# Editing a nanobody against a PemK/MazF family toxin

The target was a type II toxin-antitoxin system PemK/MazF family toxin from Alphaproteobacteria.

Target sequence: MTFEPFDVVVLPFPYSDRLAEKRRPALVVSAAGMGASLERLWVAMITTDRDRRLFGDASIGDPDAAGLPAASIIRASKIATIELTHVVRRAGRLATADQDAARLALKACAGF

Starting nanobody (VHH), numbered sequentially along the chain: EVQLVESGGGLVQAGGSLRLSCVASGIDIEDHQMAWYRQPPGNERDWVATIDGDDLEYADSVKGRFTVSRDNAKNTLYLQMNSLEPEDTATYYCWDFDEGIWGQGTLVTVSS

Predicted starting complex, target first:
């Protein structure tokens, strides 16, 4: 199945400073046609580290809709390209208000 | 079918110890990324500890006092809690990142 923007997926997210990738939730930010056509996704990092505030961070107000275990943030400044076959599962989808916040954060980081 | 069941909670004096168990059924958790979370009364759910293979991580508030471990033969996740403080009072949940499921929780009350 294709993934749409603002789906939350679980996948091995690449850490630049670790030997092993951890399975964690990430926010799909690529268009559905990209996944279907190229079998890859652009994903933004989701983290629970709410004490550090970085440019492009957006809070997730409804973690249950997103399939998340706790209050989390979207770190729009941390984007990765992930092969579709590496997705473990679809955890959920951002609630509408959280999609709006994510859009603003992604625009700010992407410069559009 | 697929289930996590926590146990081992109870009332304990400050300075005491408890060991929590999370028994999985319907799945094999050996290769899964597992975690403990806790929800203090009237508060949000907080991350406590994560285990992924040999990689263990702890929240700063519990580091040095709590130990997460796994017994693959029993398909069980453990949380050893030492030097308990009243601030550790919460309902404790185990979480399977790979399956996206919770247990029902087990209440820990630490009296002063």
């Amino acid at each position: 199945m294709t993934f749409e923007p603002f789906d939350v997926v679980v996948l091995p997210f690449p850490y630049s400073d670790r030997l092993a990738e951890k399975r964690r939730p990430a926010l799909v930010v690529s268009a559905a046609g990209m996944g279907a056509s190229l079998e890859r996704l652009w994903v933004a990092m989701i983290t629970t580290d709410r004490d550090r505030r970085l440019f492009g961070d957006a809070s997730i107000g409804d973690p249950d809709a997103a399939g998340l275990p706790a209050a989390s943030i979207i770190r729009a400044s941390k984007i990765a390209t992930i092969e579709l076959t590496h997705v473990v599962r679809r955890a959920g989808r951002l609630a509408t208000a959280d999609q709006d916040a994510a859009r603003l954060a992604l625009k700010a980081c992407a410069g559009f | 079918e697929v289930q996590l069941v926590e146990s081992g909670g109870g009332l304990v004096q400050a300075g005491g110890s408890l060991r929590l168990s999370c028994v999985a059924s319907g799945i094999d958790i050996e290769d899964h990324q597992m975690a403990w979370y806790r929800q203090p009364p009237g508060n949000e759910r907080d991350w406590v500890a994560t285990i992924d293979g040999d990689d263990l991580e702890y929240a700063d508030s519990v580091k040095g006092r709590f130990t997460v471990s796994r017994d693959n033969a029993k398909n069980t996740l453990y949380l050893q809690m030492n030097s308990l403080e009243p601030e550790d009072t919460a309902t404790y949940y185990c979480w399977d990142f790979d399956e996206g499921i919770w247990g029902q929780g087990t209440l820990v009350t630490v009296s002063s």

All structures and binding effects described here were inferred by computation, not observed in experiments.

## Aspartate 52 to tryptophan

In the first step, changing the binder's aspartate 52 to tryptophan made it stickier toward the target, as predicted against the starting design. Asp52, in CDR2, had formed a salt bridge with the target's Arg23. Trp52 instead lay against target residues Glu21, Lys22 and Arg23 and hydrogen-bonded to the Glu21 backbone. Elsewhere, the binder's Asp31 lost its backbone hydrogen bond to Arg23.

Long charged side chains have hydrocarbon stems that an indole ring can cover, which probably repaid the lost polar contacts. This variant became the incumbent, the best design so far and the basis for the next edit.

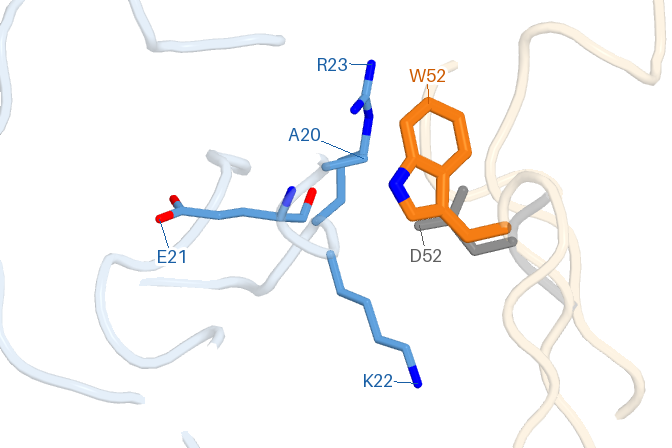
Aspartate 52 to tryptophan beside target Glu21, Lys22 and Arg23, with the old side chain in gray, the new one in orange and the target's residues in blue. Here and below, any dashes link polar atoms that lie close in one sampled model; the text follows the consensus of the predictions, so the two can differ.

## Aspartate 55 to proline

Changing aspartate 55 to proline undermined the predicted interaction. In the incumbent, this CDR2 aspartate only grazed the target's Arg18 and Lys22, and proline made no lasting contact at all. An acid may help near these basic residues even without a firm salt bridge, and proline's restricted backbone may also have strained the loop. Asp55 stayed.

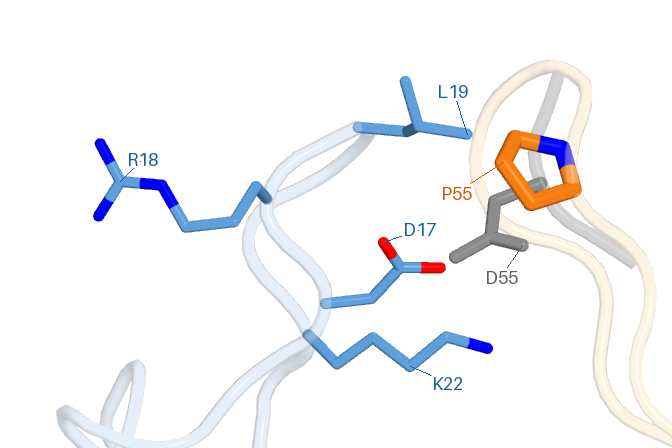
Aspartate 55 to proline, with target Asp17, Arg18, Leu19 and Lys22.

## Glutamine 33 to lysine

With glutamine 33 changed to lysine, the binder's modelled hold on the target was far looser. Gln33, in CDR1, had rested against the target's Lys22 and Arg23 and hydrogen-bonded to the Arg23 backbone. The lysine variant could not be placed on the target reliably, so it offered no new contacts to compare.

A neutral amide can both donate and accept hydrogen bonds, whereas lysine only donates and would bring a positive charge to an already positive patch. The incumbent kept Gln33.

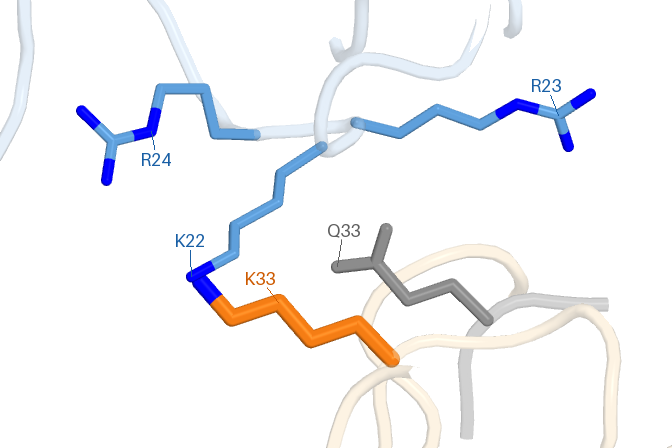
Glutamine 33 to lysine, with target Lys22, Arg23 and Arg24.

## Glutamate 99 to arginine

Changing glutamate 99 to arginine left the binder about as sticky toward the target as the incumbent in the prediction. Both residues at this CDR3 position merely brushed the target's Arg89, although the binder's neighboring Asp98 lost its backbone hydrogen bond to that arginine. Tolerance of a full charge reversal suggested that side chain 99 contributed little to the interface. The edit was not carried forward.

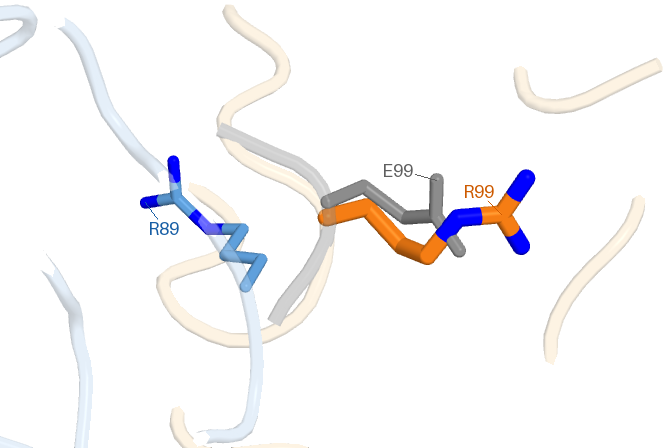
Glutamate 99 to arginine, with target Arg89.

## Glycine 100 to leucine

As a result of changing glycine 100 to leucine, the computed interaction was severely undermined. Gly100, in CDR3, had scarcely reached the target's Arg89. Leucine packed against target Val10, Arg89 and Ala91, and the binder's Glu99 gained a salt bridge to Arg89.

These gains came with losses. The binder's Phe97 gave up its backbone hydrogen bond to Arg89, while Trp52 lost both its hydrogen bond to the target's Glu21 and its packing on Arg23. Making room for a side chain at position 100 apparently shifted the binder off its established contacts. Gly100 was retained.

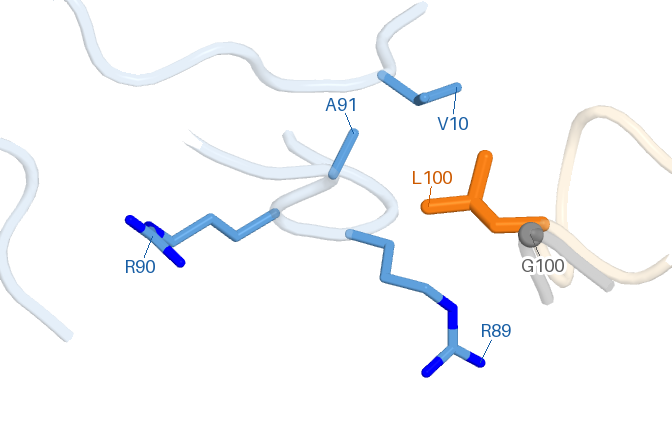
Glycine 100 to leucine, with target Val10, Arg89, Arg90 and Ala91.

## Tryptophan 52 to aspartate, phenylalanine 97 to isoleucine and glutamate 99 to glutamine

This step changed tryptophan 52 back to aspartate, phenylalanine 97 to isoleucine and glutamate 99 to glutamine, and the predicted hold on the target became tighter. Asp52 exchanged the tryptophan's contacts for the original salt bridge with the target's Arg23. In CDR3, Ile97 preserved the backbone hydrogen bond to target Arg89 and added packing on Val10. Gln99 stayed at the fringe of Arg89. The binder's Gln33 stopped packing on Arg23, and Asp98 lost its backbone hydrogen bond to Arg89.

The new nonpolar contact was a plausible source of the gain, but no edit could be credited separately, and the result did not show that aspartate beat tryptophan at position 52. All three edits passed into the new incumbent.

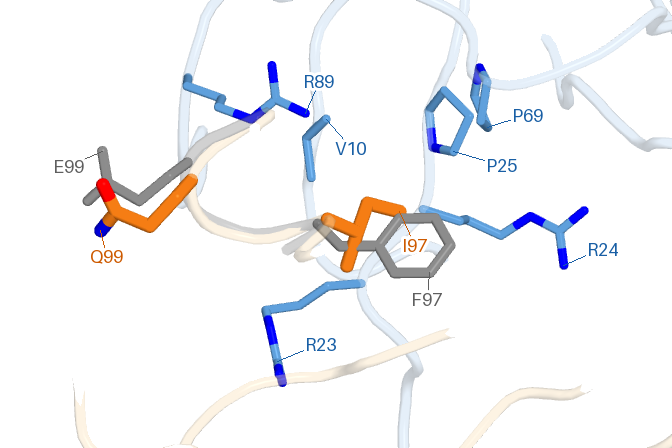
Phenylalanine 97 to isoleucine and glutamate 99 to glutamine, with target Val10, Arg23, Pro25, Pro69 and Arg89.

## Isoleucine 97 to valine

In the model, changing isoleucine 97 to valine rendered the binder neither noticeably more nor less sticky. Valine, shorter by one carbon, kept the backbone hydrogen bond to the target's Arg89 but no longer reached Val10. Meanwhile the binder's Gln33 packed on target Arg23, Glu57 packed on Lys22, and Asp98 recovered its backbone hydrogen bond to Arg89. Either these contacts offset the loss or touching Val10 was worth little by itself. Ile97 remained in the incumbent.

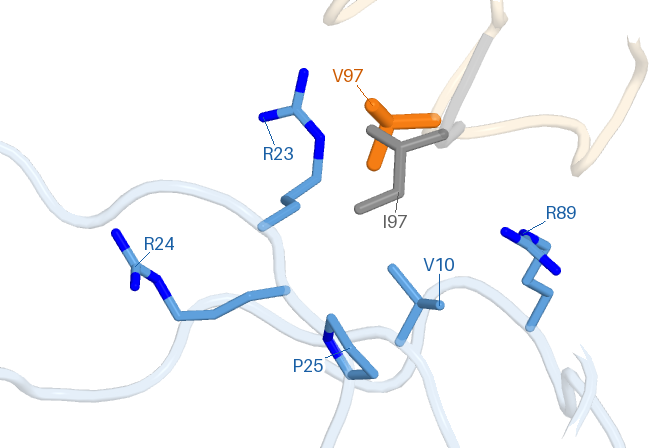
Isoleucine 97 to valine, with target Val10, Arg23, Arg24, Pro25 and Arg89.

## Glycine 100 to aspartate

Changing glycine 100 to aspartate badly undermined the predicted interaction. The glycine sat just at the edge of the target's Arg89, so an acid might have seemed a natural partner, yet no trustworthy binding arrangement emerged. Since a charged residue and a nonpolar one had both fared poorly, the position probably needed glycine's small size or its backbone freedom. The edit was dropped.

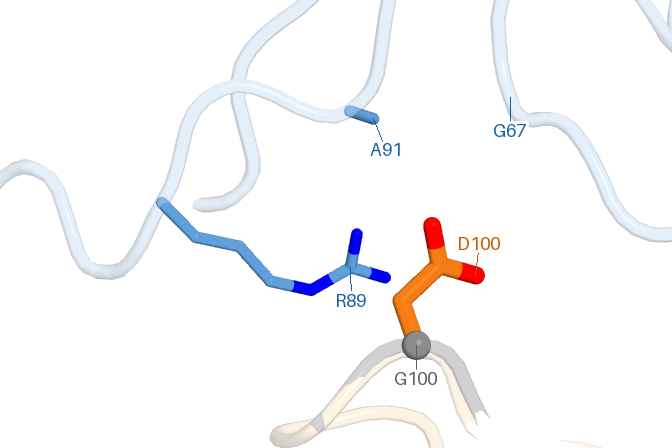
Glycine 100 to aspartate, with the variant laid onto the earlier design's pose beside target Gly67, Arg89 and Ala91.

## Histidine 32 to aspartate

The edit was histidine 32 to aspartate, and its computed effect was a looser hold on the target. Both residues at this CDR1 position made only glancing contact with the target's Arg23. Away in the framework, the binder's Asp46 gained a salt bridge with target Arg50, while Arg45 lost its hydrogen bond to the backbone of target Pro69. These distant changes hinted at a shift in the binder's seating, but the local contacts did not explain the decline. His32 stayed.

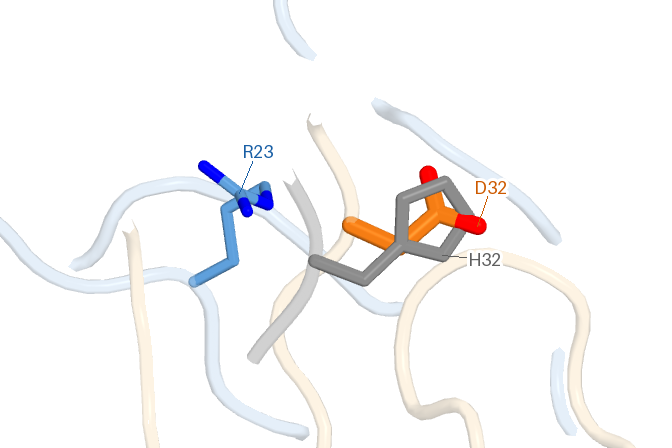
Histidine 32 to aspartate, with target Arg23.

## Histidine 32 to glutamate

Changing histidine 32 to glutamate left the binder's predicted stickiness essentially unchanged. Glutamate, like histidine, hardly met the target's Arg23. The binder's Asp31 gained a backbone hydrogen bond to Arg23 and Asp55 packed on target Lys22, without a net benefit.

Negative charge alone was therefore unlikely to account for the aspartate result, and the longer glutamate may simply have fitted the loop more easily. Neither acid formed a salt bridge to Arg23, and the incumbent was unchanged.

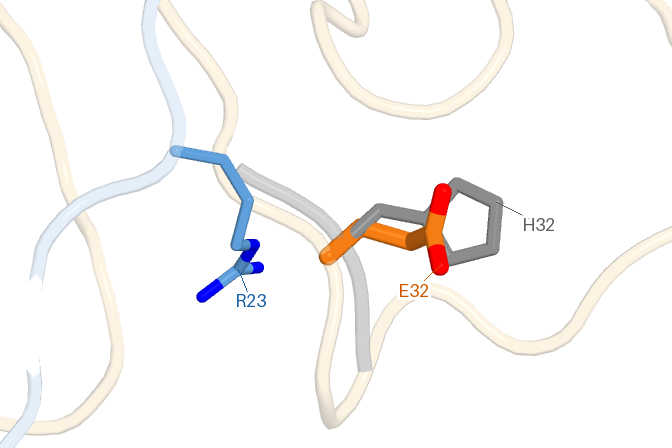
Histidine 32 to glutamate, with target Arg23.

## Isoleucine 97 to leucine

Through the change of isoleucine 97 to leucine, the modelled interaction was reinforced. Isoleucine had packed on the target's Val10, whereas leucine also reached Arg23 and Pro25, all on target strands. The backbone hydrogen bond from position 97 to target Arg89 persisted, and the binder's Asp98 regained its own.

Leucine has the same atoms as isoleucine but branches one carbon farther from the backbone. That shape probably let it fill the patch more fully than isoleucine or valine while leaving the main chain well placed against Arg89. This design became the incumbent.

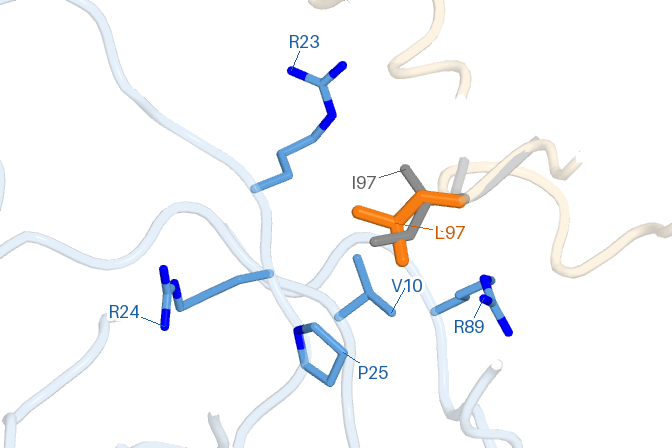
Isoleucine 97 to leucine, with target Val10, Arg23, Arg24, Pro25 and Arg89.

## Glutamine 33 to aspartate, leucine 97 to aspartate and glutamine 99 to glutamate

This step combined glutamine 33 to aspartate, leucine 97 to aspartate and glutamine 99 to glutamate, and the predicted hold was much looser. No dependable complex was obtained. In the incumbent, Gln33 had hydrogen-bonded to the target's Arg23 backbone, Leu97 had covered the patch around target Val10, and Gln99 had been peripheral.

Extra acids apparently could not substitute for specific hydrogen bonding and packing, even on a basic surface, though this step could not apportion the damage. None of the edits was kept.

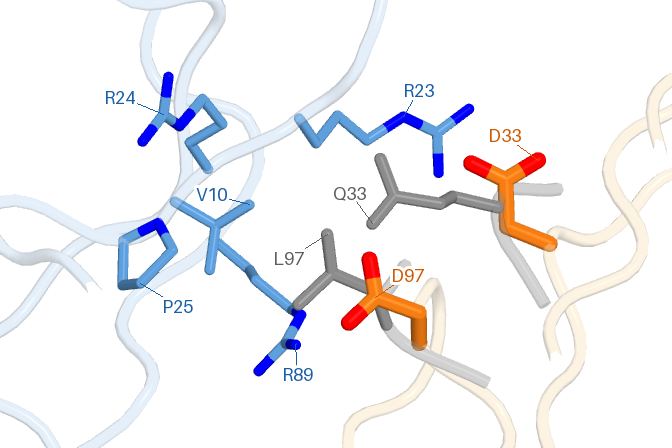
Leucine 97 to aspartate and glutamine 33 to aspartate, with target Val10, Arg23, Arg24, Pro25 and Arg89.

## Glycine 100 to isoleucine

Changing glycine 100 to isoleucine rendered the binder far less sticky in the prediction. Where glycine had only skimmed the target's Arg89, isoleucine pressed against Gly67, Arg89 and Ala91, and the binder's Asp31 gained a backbone hydrogen bond to target Arg23. However, Asp52 lost its salt bridge to Arg23, and Leu97 lost its packing on target Pro25 and its backbone hydrogen bond to Arg89.

As with leucine at this position, new local packing seemed to come at the expense of the anchors at binder positions 52 and 97. The incumbent kept its glycine.

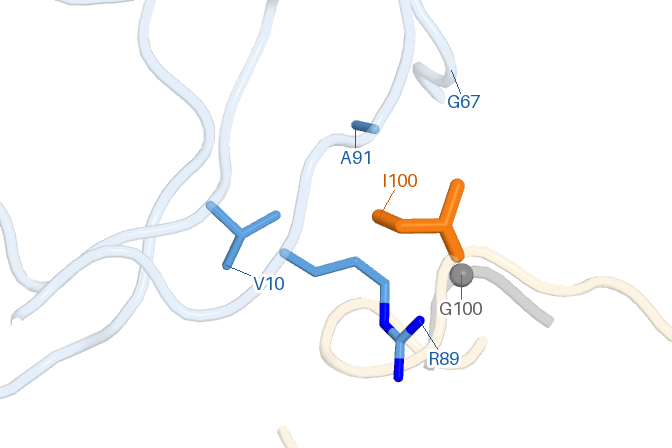
Glycine 100 to isoleucine, with target Val10, Gly67, Arg89 and Ala91.

## Aspartate 52 to valine, glutamine 99 to arginine and glycine 100 to arginine

Together, aspartate 52 to valine, glutamine 99 to arginine and glycine 100 to arginine greatly undermined the computed interaction. The variant had no reliable placement on the target. Valine could not reproduce the salt bridge from Asp52 to the target's Arg23, and the arginines added positive charge where Gln99 and Gly100 had lightly touched target Arg89.

Arginine at position 99 had been tolerated in an earlier design, so losing Gly100 or Asp52 was the likelier cause, although neither edit was isolated. All three were discarded.

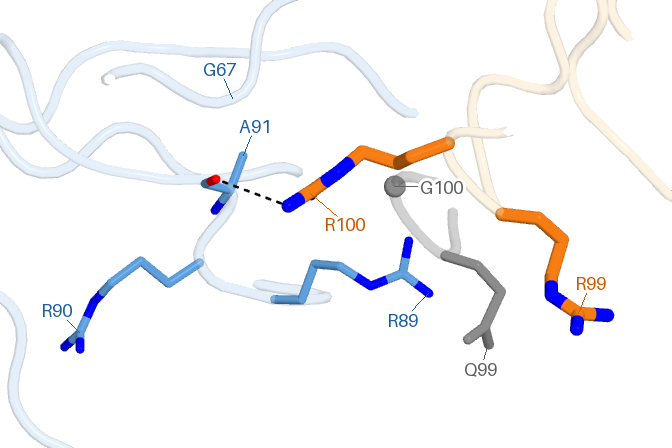
Glycine 100 to arginine and glutamine 99 to arginine, with target Gly67, Arg89, Arg90 and Ala91.

## Aspartate 52 to glutamate, glutamate 57 to phenylalanine and aspartate 98 to tyrosine

The edits were aspartate 52 to glutamate, glutamate 57 to phenylalanine and aspartate 98 to tyrosine, and the modelled hold was far looser. No credible pose was found. In the incumbent, Asp52 and Asp98 had formed salt bridges with the target's Arg23, and Glu57, in CDR2, with Lys22. Asp98 had also packed on Arg23 and hydrogen-bonded through its backbone to target Arg89.

Lengthening one acid and replacing the others with aromatic rings probably dismantled this charge pairing, but the individual effects remained unknown. The incumbent stood.

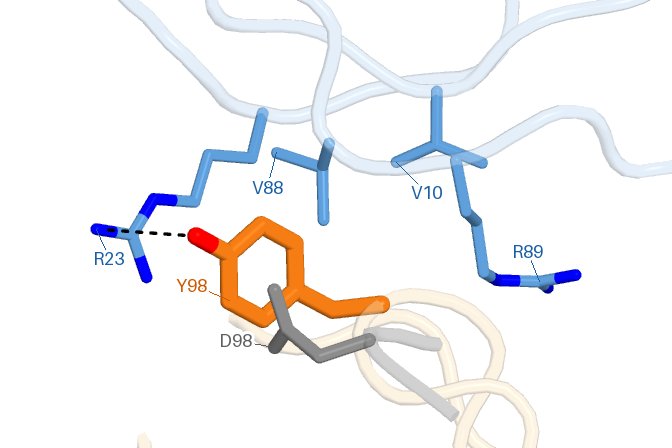
Aspartate 98 to tyrosine, with target Val10, Arg23, Val88 and Arg89.

## Leucine 97 to aspartate

Changing leucine 97 to aspartate made the binder much less sticky toward the target in the model. Aspartate kept the backbone hydrogen bond to the target's Arg89 but lost the packing on Val10, Arg23 and Pro25, and it formed no salt bridge in return.

Valine had also lacked that packing at little cost, so the larger problem was probably placing a carboxylate against a nonpolar patch. This edit alone could have accounted for the poor showing of the earlier combination that contained it. Leu97 was retained.

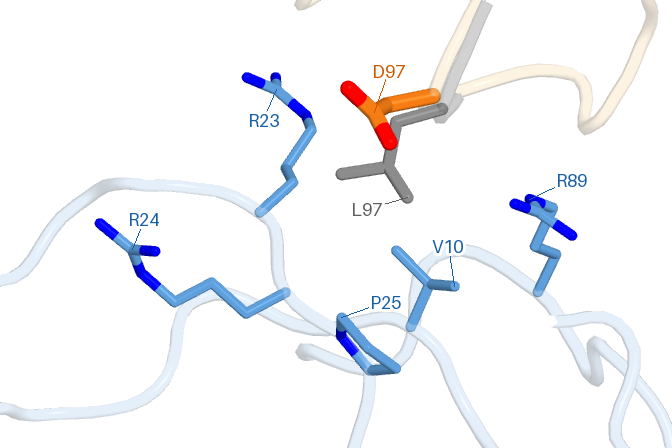
Leucine 97 to aspartate, with target Val10, Arg23, Arg24, Pro25 and Arg89.

## The resulting design

The best design overall was the incumbent produced by isoleucine 97 to leucine. Its interface was modelled with confidence, and it was predicted to bind far better than the starting nanobody. Because position 52 had returned to aspartate, its only net edits were phenylalanine 97 to leucine and glutamate 99 to glutamine.

Final sequence: EVQLVESGGGLVQAGGSLRLSCVASGIDIEDHQMAWYRQPPGNERDWVATIDGDDLEYADSVKGRFTVSRDNAKNTLYLQMNSLEPEDTATYYCWDLDQGIWGQGTLVTVSS

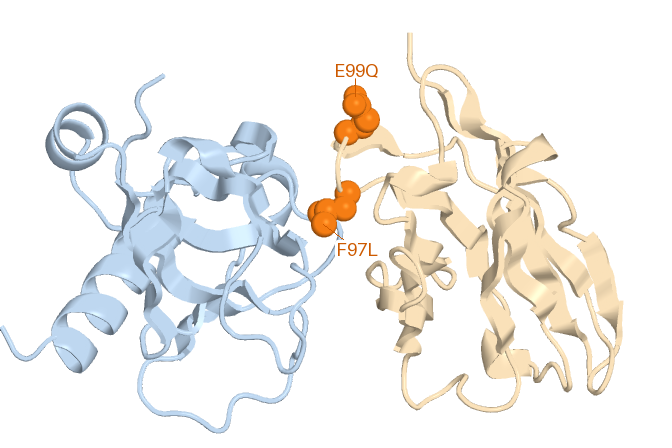
The whole final complex, with the target in pale blue, the binder in pale orange and the side chains that differ from the start as orange spheres.

## What the target wanted from a binder

The predictions favored acids placed to pair with the target's basic patch: binder Asp52 and Asp98 with Arg23, Glu57 with Lys22, and Asp55 with Arg18 and Lys22. Tryptophan offered an alternative at position 52 through packing, and position 33 was best served by neutral glutamine bonded to the Arg23 backbone. Binder Tyr37, Trp95 and Trp102 covered the target loop around Pro69, with Arg45 hydrogen-bonded to its backbone, although no step edited these residues.

In CDR3, the predictions favored a nonpolar side chain at position 97, with leucine fitting best against target Val10, Arg23 and Pro25, and with the backbone of residues 97 and 98 bonded to Arg89. Position 99 tolerated varied charge, whereas position 100 called for glycine. The edits to avoid were lysine at 33, proline at 55, aspartate at 32 or 97, and added side chains at 100, even those that made new contacts.